# Nanobody variants against the MsmD reductase subunit

The target is the putative methanesulfonate monooxygenase ferredoxin reductase subunit (MsmD) of Methylosulfonomonas methylovora.

Target sequence: MTSLARADDLAAAPLARENCAVSVETKSGVFGFDCAPGETLLYAGLRHGLTLPHECATGTCGTCRARVMTGEVDVAWEEAPGAARFKRDKGDVLLCQTRAVGDCVLRVPAEVAAKPARHQIPAYRTGLMENIRRLTGDVISFEVALSAPMDFDAGQFVVVEAPGLEGARAYSMVNFTRSADRIELVVKRKPSGGFGDWLFGATAEGAKVKVFGPLGRATFHADEHKNLLMIAGGSGIAGMMSILASAAEADHFRTRKGYLFFGVRTLADGFYLQEFAQRVVEAQGNLEVTLALSHEDPAGADHPDHPGVKLASGMVHEVAGRAMAGRYDDLIAYVAGPPPMVDGALRTLITQGGLSPSAIRYDKFG

Starting nanobody (VHH), numbered sequentially along the chain: QVQLQESGGGLVQAGGSLRLSCTTSGFVFSNDAFSWFRQAPGEEREFVGAISYSGGSTSYRDSVKGRFTISRDNAKNTFYLQMNSLKTEDTAVYYCAASYYDHQWLPEKYEYWGQGTQVTVSS

In silico complex, binder last:
């Protein structure tokens, strides 16, 4: 459970009272940054412009793995799913769940750059909750009016912390614009999910939230001139909306193909379908959208209310694998969703599709 | 210091067989996944196959399924890639790699690499 709350709200281990100097040893060199009291090592490094490895940034995936070489740290969530295979006695930690107690040296087993070109440097902001809308019985969209403009690339996400709720949650931007004064996010309500319950309550409109971002490497850039494959489950569909908006702004589908696969349980669980159908029309035959139904066999191949949206039965990664056979030419794949879906899609793209590593961009979050 | 060393590369005729070995030395985490990658000139390093930490499952690039087999010999700290029915398209430098995690599909998930061994398949 990753928190943007001040560390003095936590009841456990001693935390630094002053900024700590952190040094990270990486495959591409040694970098330094200051970590504020209570701040996670990941967010501190990211806001200093370092491309530290991360996917979920909230403790789920394990990508932000590092090893403490010297110095003391405090691990906020020892049972984080991303740490399940760690050798704790060897100093393994998740950067997104770890805070400095004093100056420390870490080893990050990855290539890391400082402020590379095209990199959007994350920052802390506050925002106001606005325009809360129910899209389905259990899906809510909302906007956050930001305290300062944010530049982000399509496919990026932020972490959001609501007042009175433990931990920050990661949400991909649905919209796309440069120097954004506001961002649009979407949440699927889970049983006993605190943030979803708060959004469905009467007090969320106008509430002040904390935001950190933009985050994520699964970004779309029209000047790469590639065909697009988008595979999404759960809230991962939000980033695909942003990619489609950016692609439309660039008139990308005039000369390039797009394929979107959205995994849901049943037909009734689909959302954004009107928006997808409109994008299909705008693309004039160069964008295909398929809703993959894991718990329902569709009566026909087309959505009854949204004719531009196709239907298929199966898990989204299996549906995509069948549909995309022989169609991977000159393509970049974007994958976003829960870890099991992302892992299945990666297996399909690499083992069946033969995509090179540079052609695959993904976000795992839960 | 962790080291991975490949051996067994060479020149072979199409349709032939070759067995690559990857010997580990130094400290290697007991839960590491092991994978074979390859890289043809001018191309990116690509996944060939992996064996899970437990040894209970293997996975392969579709173009090599049925022709290539990964195995391990714990007594010798060695992993093997048996390559049968070789094609000219299999010509590449072959690398073994070890990862902390079973994120075995992408080279960026691997922290330990061998120096590579050349496999050349002639027609």
């Amino acid at each position: 459970m990753t928190s943007l709350a001040r560390a003095d709200d936590l009841a456990a281990a001693p935390l630094a009272r002053e900024n700590c100097a952190v040094s990270v040893e990486t495959k591409s060199g040694v970098f330094g940054f200051d970590c504020a009291p209570g701040e996670t090592l990941l967010y501190a490094g990211l806001r200093h412009g370092l491309t530290l490895p991360h996917e979920c940034a909230t403790g789920t995936c394990g990508t932000c793995r590092a090893r403490v070489m010297t110095g003391e740290v405090d691990v906020a969530w020892e049972e984080a799913p991303g740490a399940a295979r760690f050798k704790r006695d060897k100093g393994d930690v998740l950067l997104c769940q770890t805070r400095a107690v004093g100056d420390c040296v870490l080893r990050v087993p990855a290539e890391v750059a400082a402020k590379p070109a095209r990199h959007q440097i994350p920052a802390y902001r506050t925002g106001l909750m606005e325009n809360i809308r129910r899209l389905t019985g259990d899906v809510i969209s909302f906007e956050v009016a930001l305290s300062a403009p944010m530049d982000f690339d399509a496919g990026q996400f932020v972490v959001v912390e609501a007042p009175g709720l433990e931990g920050a949650r990661a949400y991909s931007m649905v919209n796309f614009t440069r120097s954004a004064d506001r961002i649009e996010l979407v949440v699927k309500r889970k049983p006993s999910g605190g943030f979803g319950d708060w959004l469905f309550g009467a007090t969320a409109e106008g509430a002040k939230v904390k935001v950190f971002g933009p985050l994520g490497r699964a970004t779309f850039h029209a000047d790469e001139h590639k065909n697009l494959l988008m595979i999404a489950g759960g809230s991962g569909i939000a980033g695909m909306m942003s990619i489609l908006a950016s692609a439309a702004e660039a008139d990308h589908f005039r000369t390039r193909k797009g394929y979107l696969f959205f995994g849901v349980r049943t037909l009734a669980d689909g959302f954004y379908l009107q928006e997808f159908a409109q994008r299909v029309v705008e693309a004039q035959g160069n964008l295909e959208v398929t809703l993959a139904l894991s718990h329902e066999d569709p009566a026909g191949a087309d959505h009854p209310d949204h004719p531009g949206v196709k239907l298929a039965s199966g898990m989204v990664h299996e549906v995509a694998g069948r549909a995309m056979a022989g169609r991977y030419d000159d393509l970049i794949a974007y994958v976003a969703g829960p870890p099991p879906m992302v892992d299945g899609a990666l297996r399909t793209l690499i083992t069946q599709g033969g995509l090179s590593p540079s052609a695959i961009r993904y976000d795992k979050f839960g | 210091q962790v080291q991975l060393q490949e051996s067994g590369g060479g020149l072979v005729q199409a349709g032939g067989s070759l067995r690559l070995s990857c010997t580990t030395s130094g400290f290697v985490f007991s839960n590491d996944a092991f994978s074979w990658f390859r890289q043809a000139p001018g191309e990116e390093r690509e996944f060939v196959g992996a064996i899970s930490y437990s040894g209970g499952s293997t996975s392969y690039r579709d173009s090599v399924k049925g022709r290539f087999t990964i195995s391990r010999d714990n007594a010798k700290n060695t992993f093997y890639l048996q390559m049968n029915s070789l094609k000219t398209e299999d010509t590449a430098v072959y690398y073994c790699a070890a990862s902390y995690y079973d994120h075995q599909w992408l080279p960026e998930k691997y922290e330990y690499w061998g120096q590579g061994t050349q496999v050349t398949v002639s027609s």

All structures and binding outcomes here are predictions, with no measured affinities behind them.

## The CDR1 loop

Step 1 introduces p.Val28Leu in CDR1, and the variant ranks lower than the starting design. Val28 has no stable contact with the target, and the leucine variant cannot be placed with confidence, so contacts do not explain the result. The starting design remains the template, the best design so far, on which the next step is built.

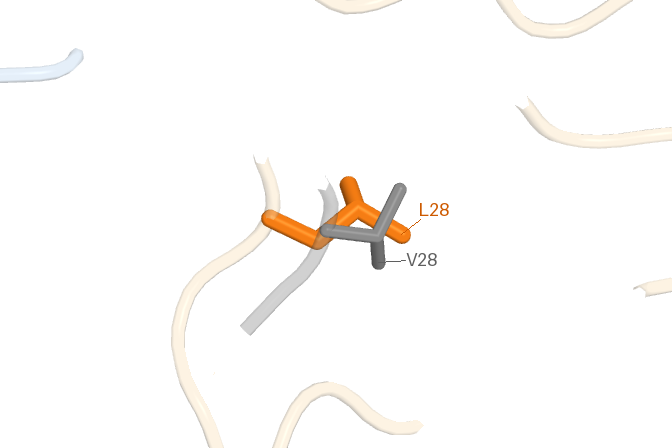
Close-up of p.Val28Leu with the old binder overlaid on the new pose, the old side chain gray and the new one orange; target residues, blue in other close-ups, are too distant to draw. Throughout, dashed lines are the polar contacts of just the one model drawn; the text goes by what most predictions agree on, which may be fewer bonds.

Step 2 introduces p.Val28Glu at the same position, for a large predicted gain. Where valine has no regular partner, glutamate rests against target Lys87 and forms a salt bridge with it. In CDR3, Tyr100 also gains a hydrogen bond to target Arg65, and Tyr101 to the backbone of target Gly62. Since leucine does not help, the likely benefit is a negative charge facing a basic target loop. This variant becomes the template.

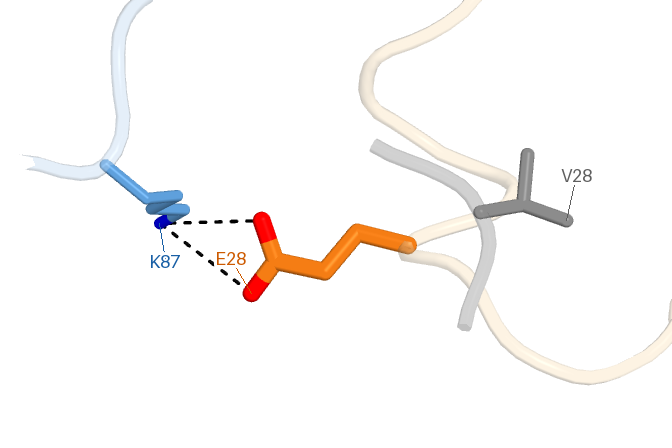
Close-up of p.Val28Glu and target Lys87, with the old binder overlaid on the new pose.

## The C-terminal side of CDR3, and CDR2

In step 3, the CDR3 mutation p.Lys109Arg is disfavored by the calculation. Arginine keeps the lysine's salt bridge to target Glu55 and its hydrogen bond to target Tyr362. Some packing is added elsewhere, but the binder's Tyr100 and Tyr101 lose the hydrogen bonds gained in step 2. The larger guanidinium group may shift the loop even while preserving the local contacts. The template keeps lysine.

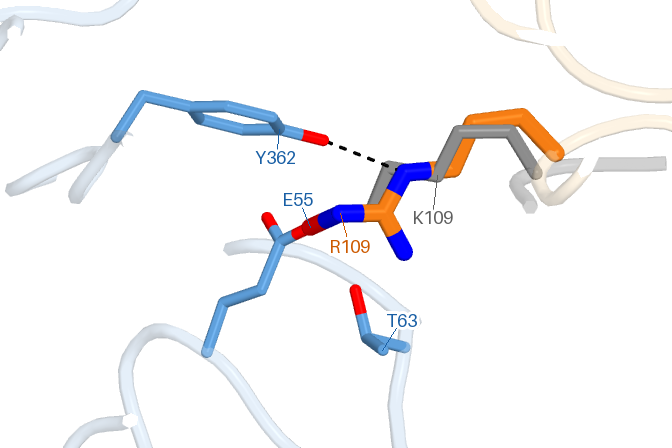
Close-up of p.Lys109Arg with target Glu55, Thr63 and Tyr362.

Step 4 combines p.Lys109Glu and p.Glu111Thr, both in CDR3, and comes out far behind in the prediction. In the template, Lys109 pairs with target Glu55, while Glu111 forms a salt bridge to target Arg65, makes a backbone hydrogen bond to target Lys27 and lies against target Pro109. The variant has no reliable pose. Placing an acid near Glu55 while removing the partner of Arg65 could account for this, but the two mutations are not separated. Neither is kept.

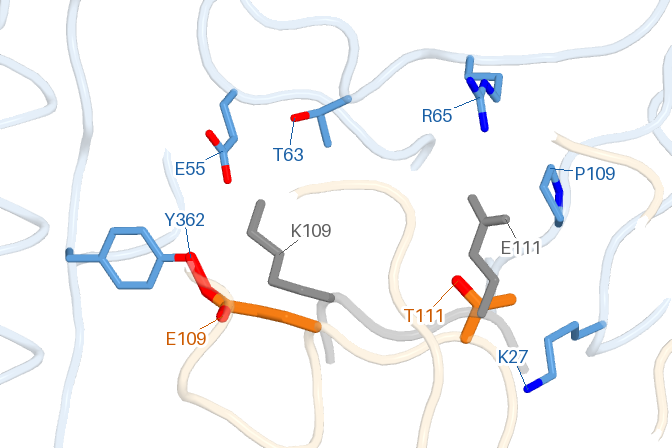
Close-up of p.Lys109Glu and p.Glu111Thr with target Lys27, Glu55, Arg65, Pro109 and Tyr362.

Step 5, p.Glu111Tyr alone, ranks about level with the template. Tyrosine still touches target Pro109 but gives up the bonds to target Arg65 and Lys27. Meanwhile, target Lys87 gains a salt bridge from the binder's Asp32 and packing from its Tyr100, which may compensate. The salt bridge at position 111 thus appears replaceable. The template is unchanged.

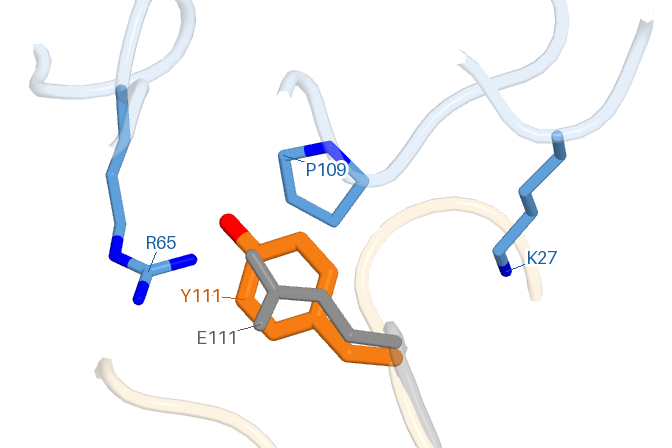
Close-up of p.Glu111Tyr with target Lys27, Arg65 and Pro109.

Step 6 pairs p.Ser59Asp in CDR2 with p.Lys109Gln in CDR3, giving a variant that is more likely to bind, by the model. Ser59 has no lasting contact, whereas aspartate meets target Arg347 in a salt bridge. Gln109 loses the salt bridge to target Glu55 but retains the hydrogen bond to target Tyr362. Along the target helix, the binder's Trp105 trades contact with Thr351 for Asp343, and framework Lys65 comes near the like-charged target Arg347. The new charge pair plausibly outweighs the lost one, though neither mutation is tested alone. Both enter the template.

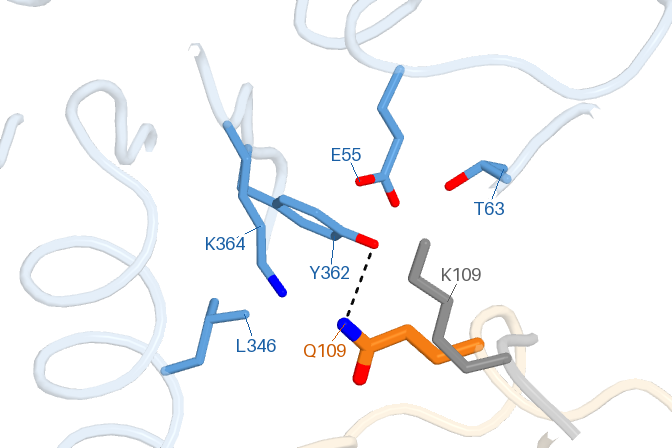
Close-up of p.Lys109Gln with target Glu55, Thr63, Leu346, Tyr362 and Lys364.

## CDR1 beside target Arg85

With p.Asp32Gln in CDR1, step 7 ranks far higher than the template. Asp32 has no consistent target contact in that template, and glutamine only grazes target Arg85. Elsewhere, Tyr112 of CDR3 now packs against target Lys27. These small changes do not explain so large an effect. The mutation is carried forward.

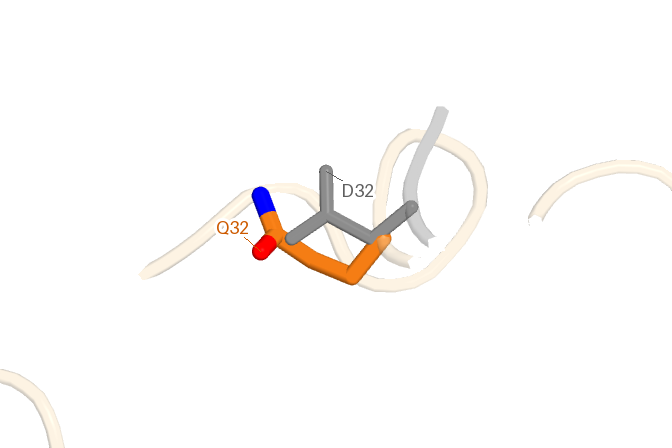
Close-up of p.Asp32Gln, with no target residue near enough to draw.

Step 8 changes the adjacent residue, p.Asn31Trp, at a large predicted loss. Asn31 hydrogen-bonds through its backbone to target Arg85, and the tryptophan variant yields no dependable complex. A bulky indole may prevent this close approach of the main chain, although that is only an inference. The template retains asparagine.

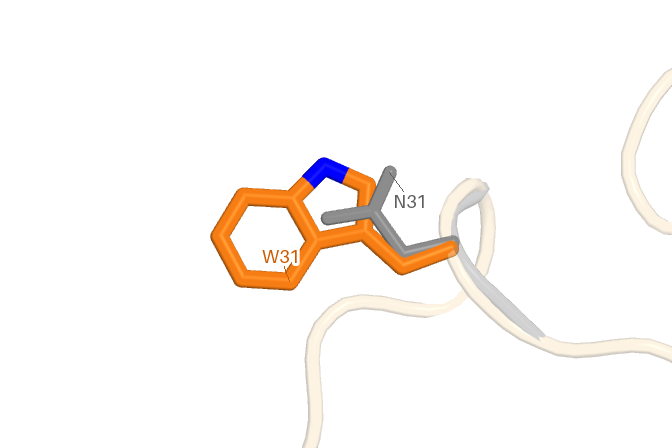
Close-up of p.Asn31Trp with the old binder overlaid on the new pose and no target residue within drawing range.

## CDR3 and the neighboring loops

Step 9 makes p.Trp105Asp in CDR3, which the calculation strongly disfavors. Trp105 lies along a target helix, against Asp343, Leu346, Arg347 and Ile350, whereas the placement of the aspartate variant is uncertain. A short, charged side chain probably cannot replace the broad nonpolar face of the indole, even with an arginine nearby. Tryptophan stays.

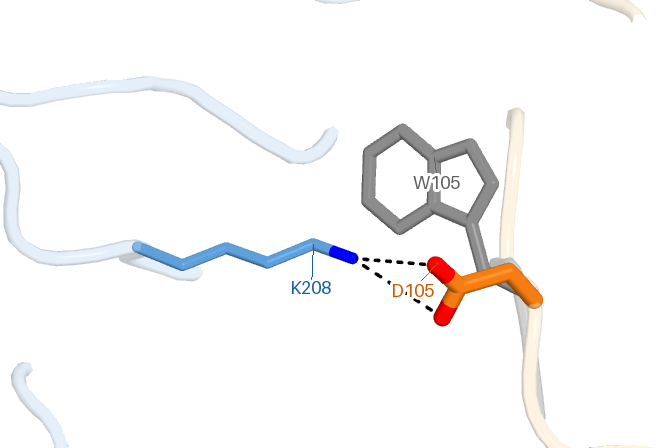
Close-up of p.Trp105Asp and target Lys208, with the old binder overlaid on the new pose.

In step 10, p.Tyr53Gln in CDR2 and p.Tyr100Asp in CDR3 together rank lower than the template. Tyr53 leans on target Arg85, a contact that glutamine does not maintain. Tyr100 packs against target Arg65, Arg85 and Phe86 and hydrogen-bonds with Arg85, while Asp100 offers only a salt bridge to Arg85. The binder's Asn31 also loses its bond to that arginine, although its Glu44 and Trp105 gain hydrogen bonds elsewhere. A charge pair seems a poor exchange for the aromatic packing, but the cost cannot be assigned to either mutation alone. Both are set aside.

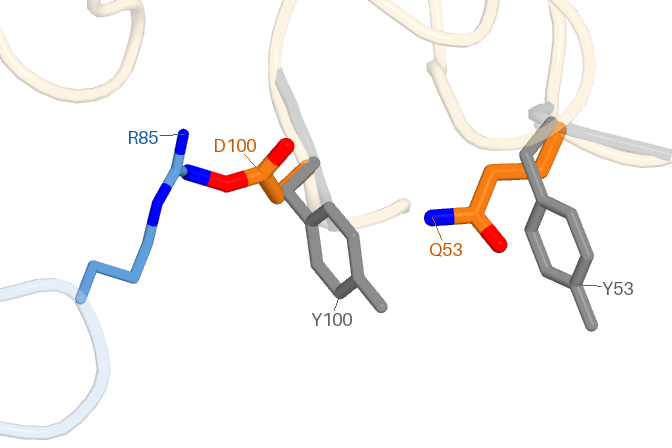
Close-up of p.Tyr100Asp and p.Tyr53Gln with target Arg85, the old binder overlaid on the new pose.

Step 11 joins p.Asn31Asp in CDR1 with p.Glu108Gln in CDR3 and comes out ahead in the prediction. Aspartate, nearly the same shape as asparagine, preserves the backbone hydrogen bond to target Arg85 and adds a salt bridge to target Lys87. Binder residue 108 only brushes target Tyr362, before and after. The contacts suggest Asp31 as the source of the gain, but removing the charge at position 108 may also matter. The template takes both mutations.

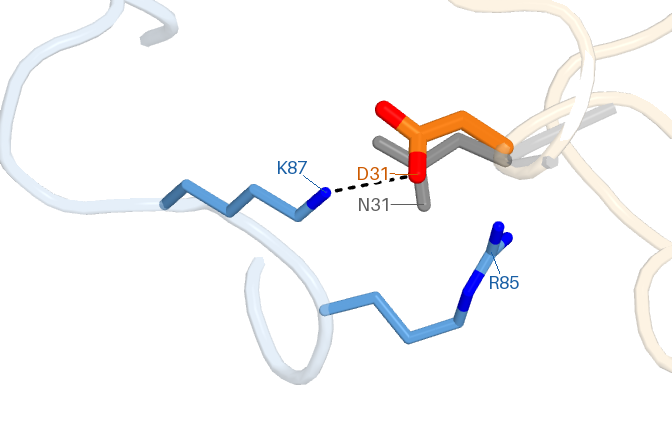
Close-up of p.Asn31Asp with target Arg85 and Lys87.

Step 12 applies p.Leu106Trp and p.Glu111Ile in CDR3, and the variant is far less likely to bind, by the model. Leu106 sits among target Leu346, Ile350, Pro357, Ile360 and Tyr362, and Glu111 contacts target Lys27, Arg65 and Pro109. No trustworthy pose emerges for the variant. Because step 5 tolerates loss of the glutamate, crowding of the hydrophobic site by tryptophan is a reasonable explanation, though isoleucine may carry its own cost. Neither mutation is retained.

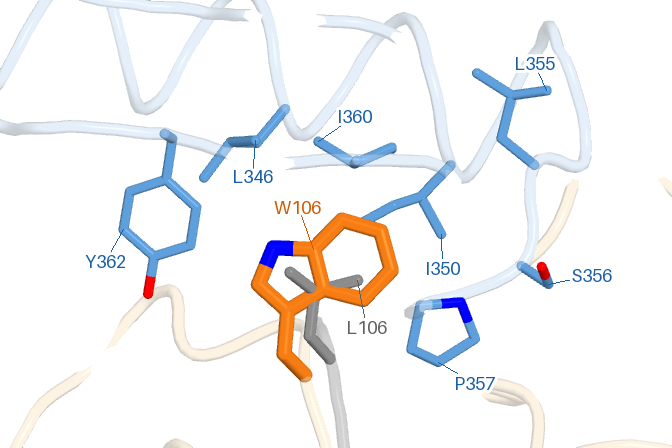
Close-up of p.Leu106Trp with target Leu346, Ile350, Pro357, Ile360 and Tyr362.

Step 13, p.Tyr53Val in CDR2, leaves the prediction essentially unchanged. Valine rests against target Arg85 as tyrosine does, so this contact appears not to require a ring or a hydroxyl. That points toward Tyr100 as the more important residue in step 10, without showing that glutamine at position 53 is harmless. The template keeps Tyr53.

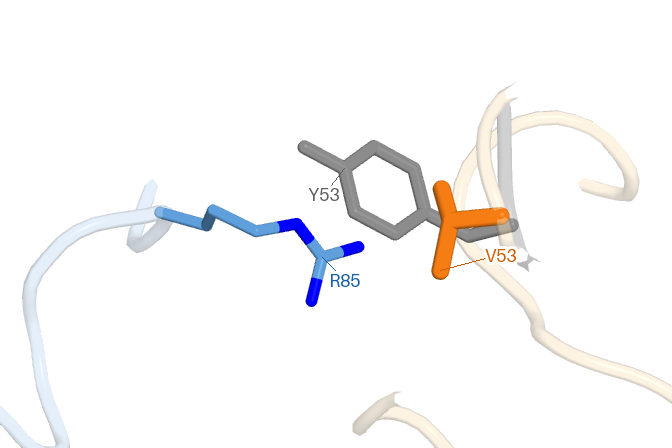
Close-up of p.Tyr53Val with target Arg85.

Step 14 introduces p.Gln109Tyr in CDR3 and ranks far lower. Glutamine hydrogen-bonds to target Tyr362, while tyrosine both bonds to and packs against target Glu55 and Tyr362. In the framework, Glu44 shifts its packing from target Pro357 to Ser356, and Asp62 no longer packs against target Thr351. The richer local contacts do not explain the loss. As with arginine in step 3, a bulkier residue here may disturb how the rest of the binder sits. Glutamine is kept.

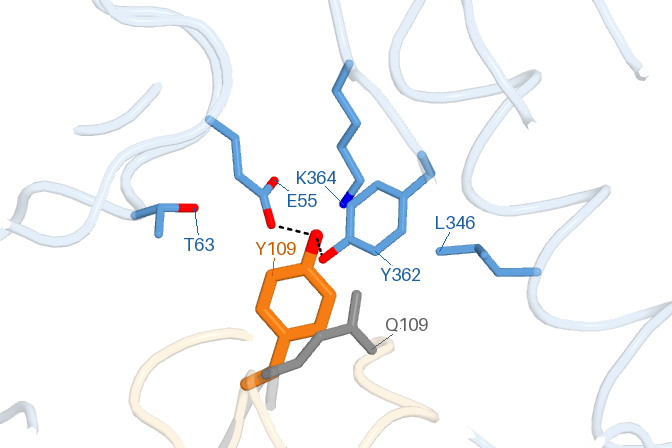
Close-up of p.Gln109Tyr with target Glu55, Thr63, Leu346, Tyr362 and Lys364.

## The interface as a whole

The best design overall is the template from step 11, which ranks far higher than the start and has a confidently predicted interface. It carries p.Val28Glu, p.Asn31Asp, p.Asp32Gln, p.Ser59Asp, p.Glu108Gln and p.Lys109Gln.

Final sequence: QVQLQESGGGLVQAGGSLRLSCTTSGFEFSDQAFSWFRQAPGEEREFVGAISYSGGSTDYRDSVKGRFTISRDNAKNTFYLQMNSLKTEDTAVYYCAASYYDHQWLPQQYEYWGQGTQVTVSS

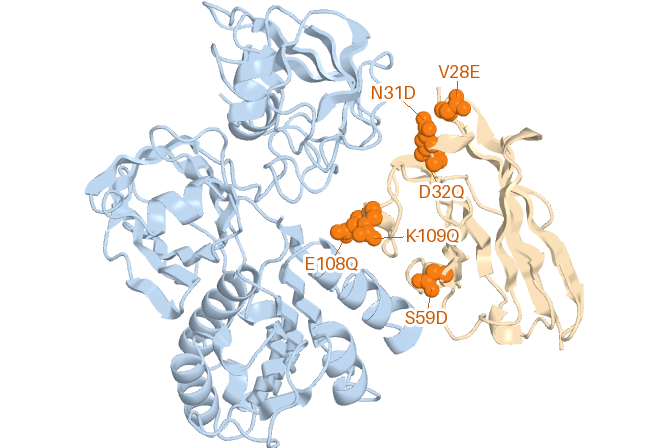
The whole final complex, with the target pale blue, the binder pale orange and the side chains that differ from the start as orange spheres.

The predictions favor a hydrophobic center in CDR3, with a broad aromatic residue at 105 on the target helix and leucine at 106 in the adjacent nonpolar site. Tyrosine at 100 covers target Arg65, Arg85 and Phe86. The binder's Tyr101 and framework Glu44, Phe47 and Asp62 extend the modelled interface but are not varied.

Around this center, the favored designs present acids to basic target residues: Asp59 to Arg347, and Asp31 to Lys87. Glutamate at 28 is also favored, although its bridge to target Lys87 is not among the final design's contacts. Acids are not preferred everywhere, since glutamine ranks far above aspartate at 32. Position 109 suits a slender hydrogen-bonding side chain such as glutamine or lysine, while 53 tolerates valine and 111 tolerates tyrosine.

The predictions disfavor tryptophan at 31, arginine or tyrosine at 109, and aspartate at 105. On the weaker evidence of paired mutations, they also disfavor tryptophan at 106 and acids at 100 or 109. Added charge pairs appear most useful where they leave the central packing intact.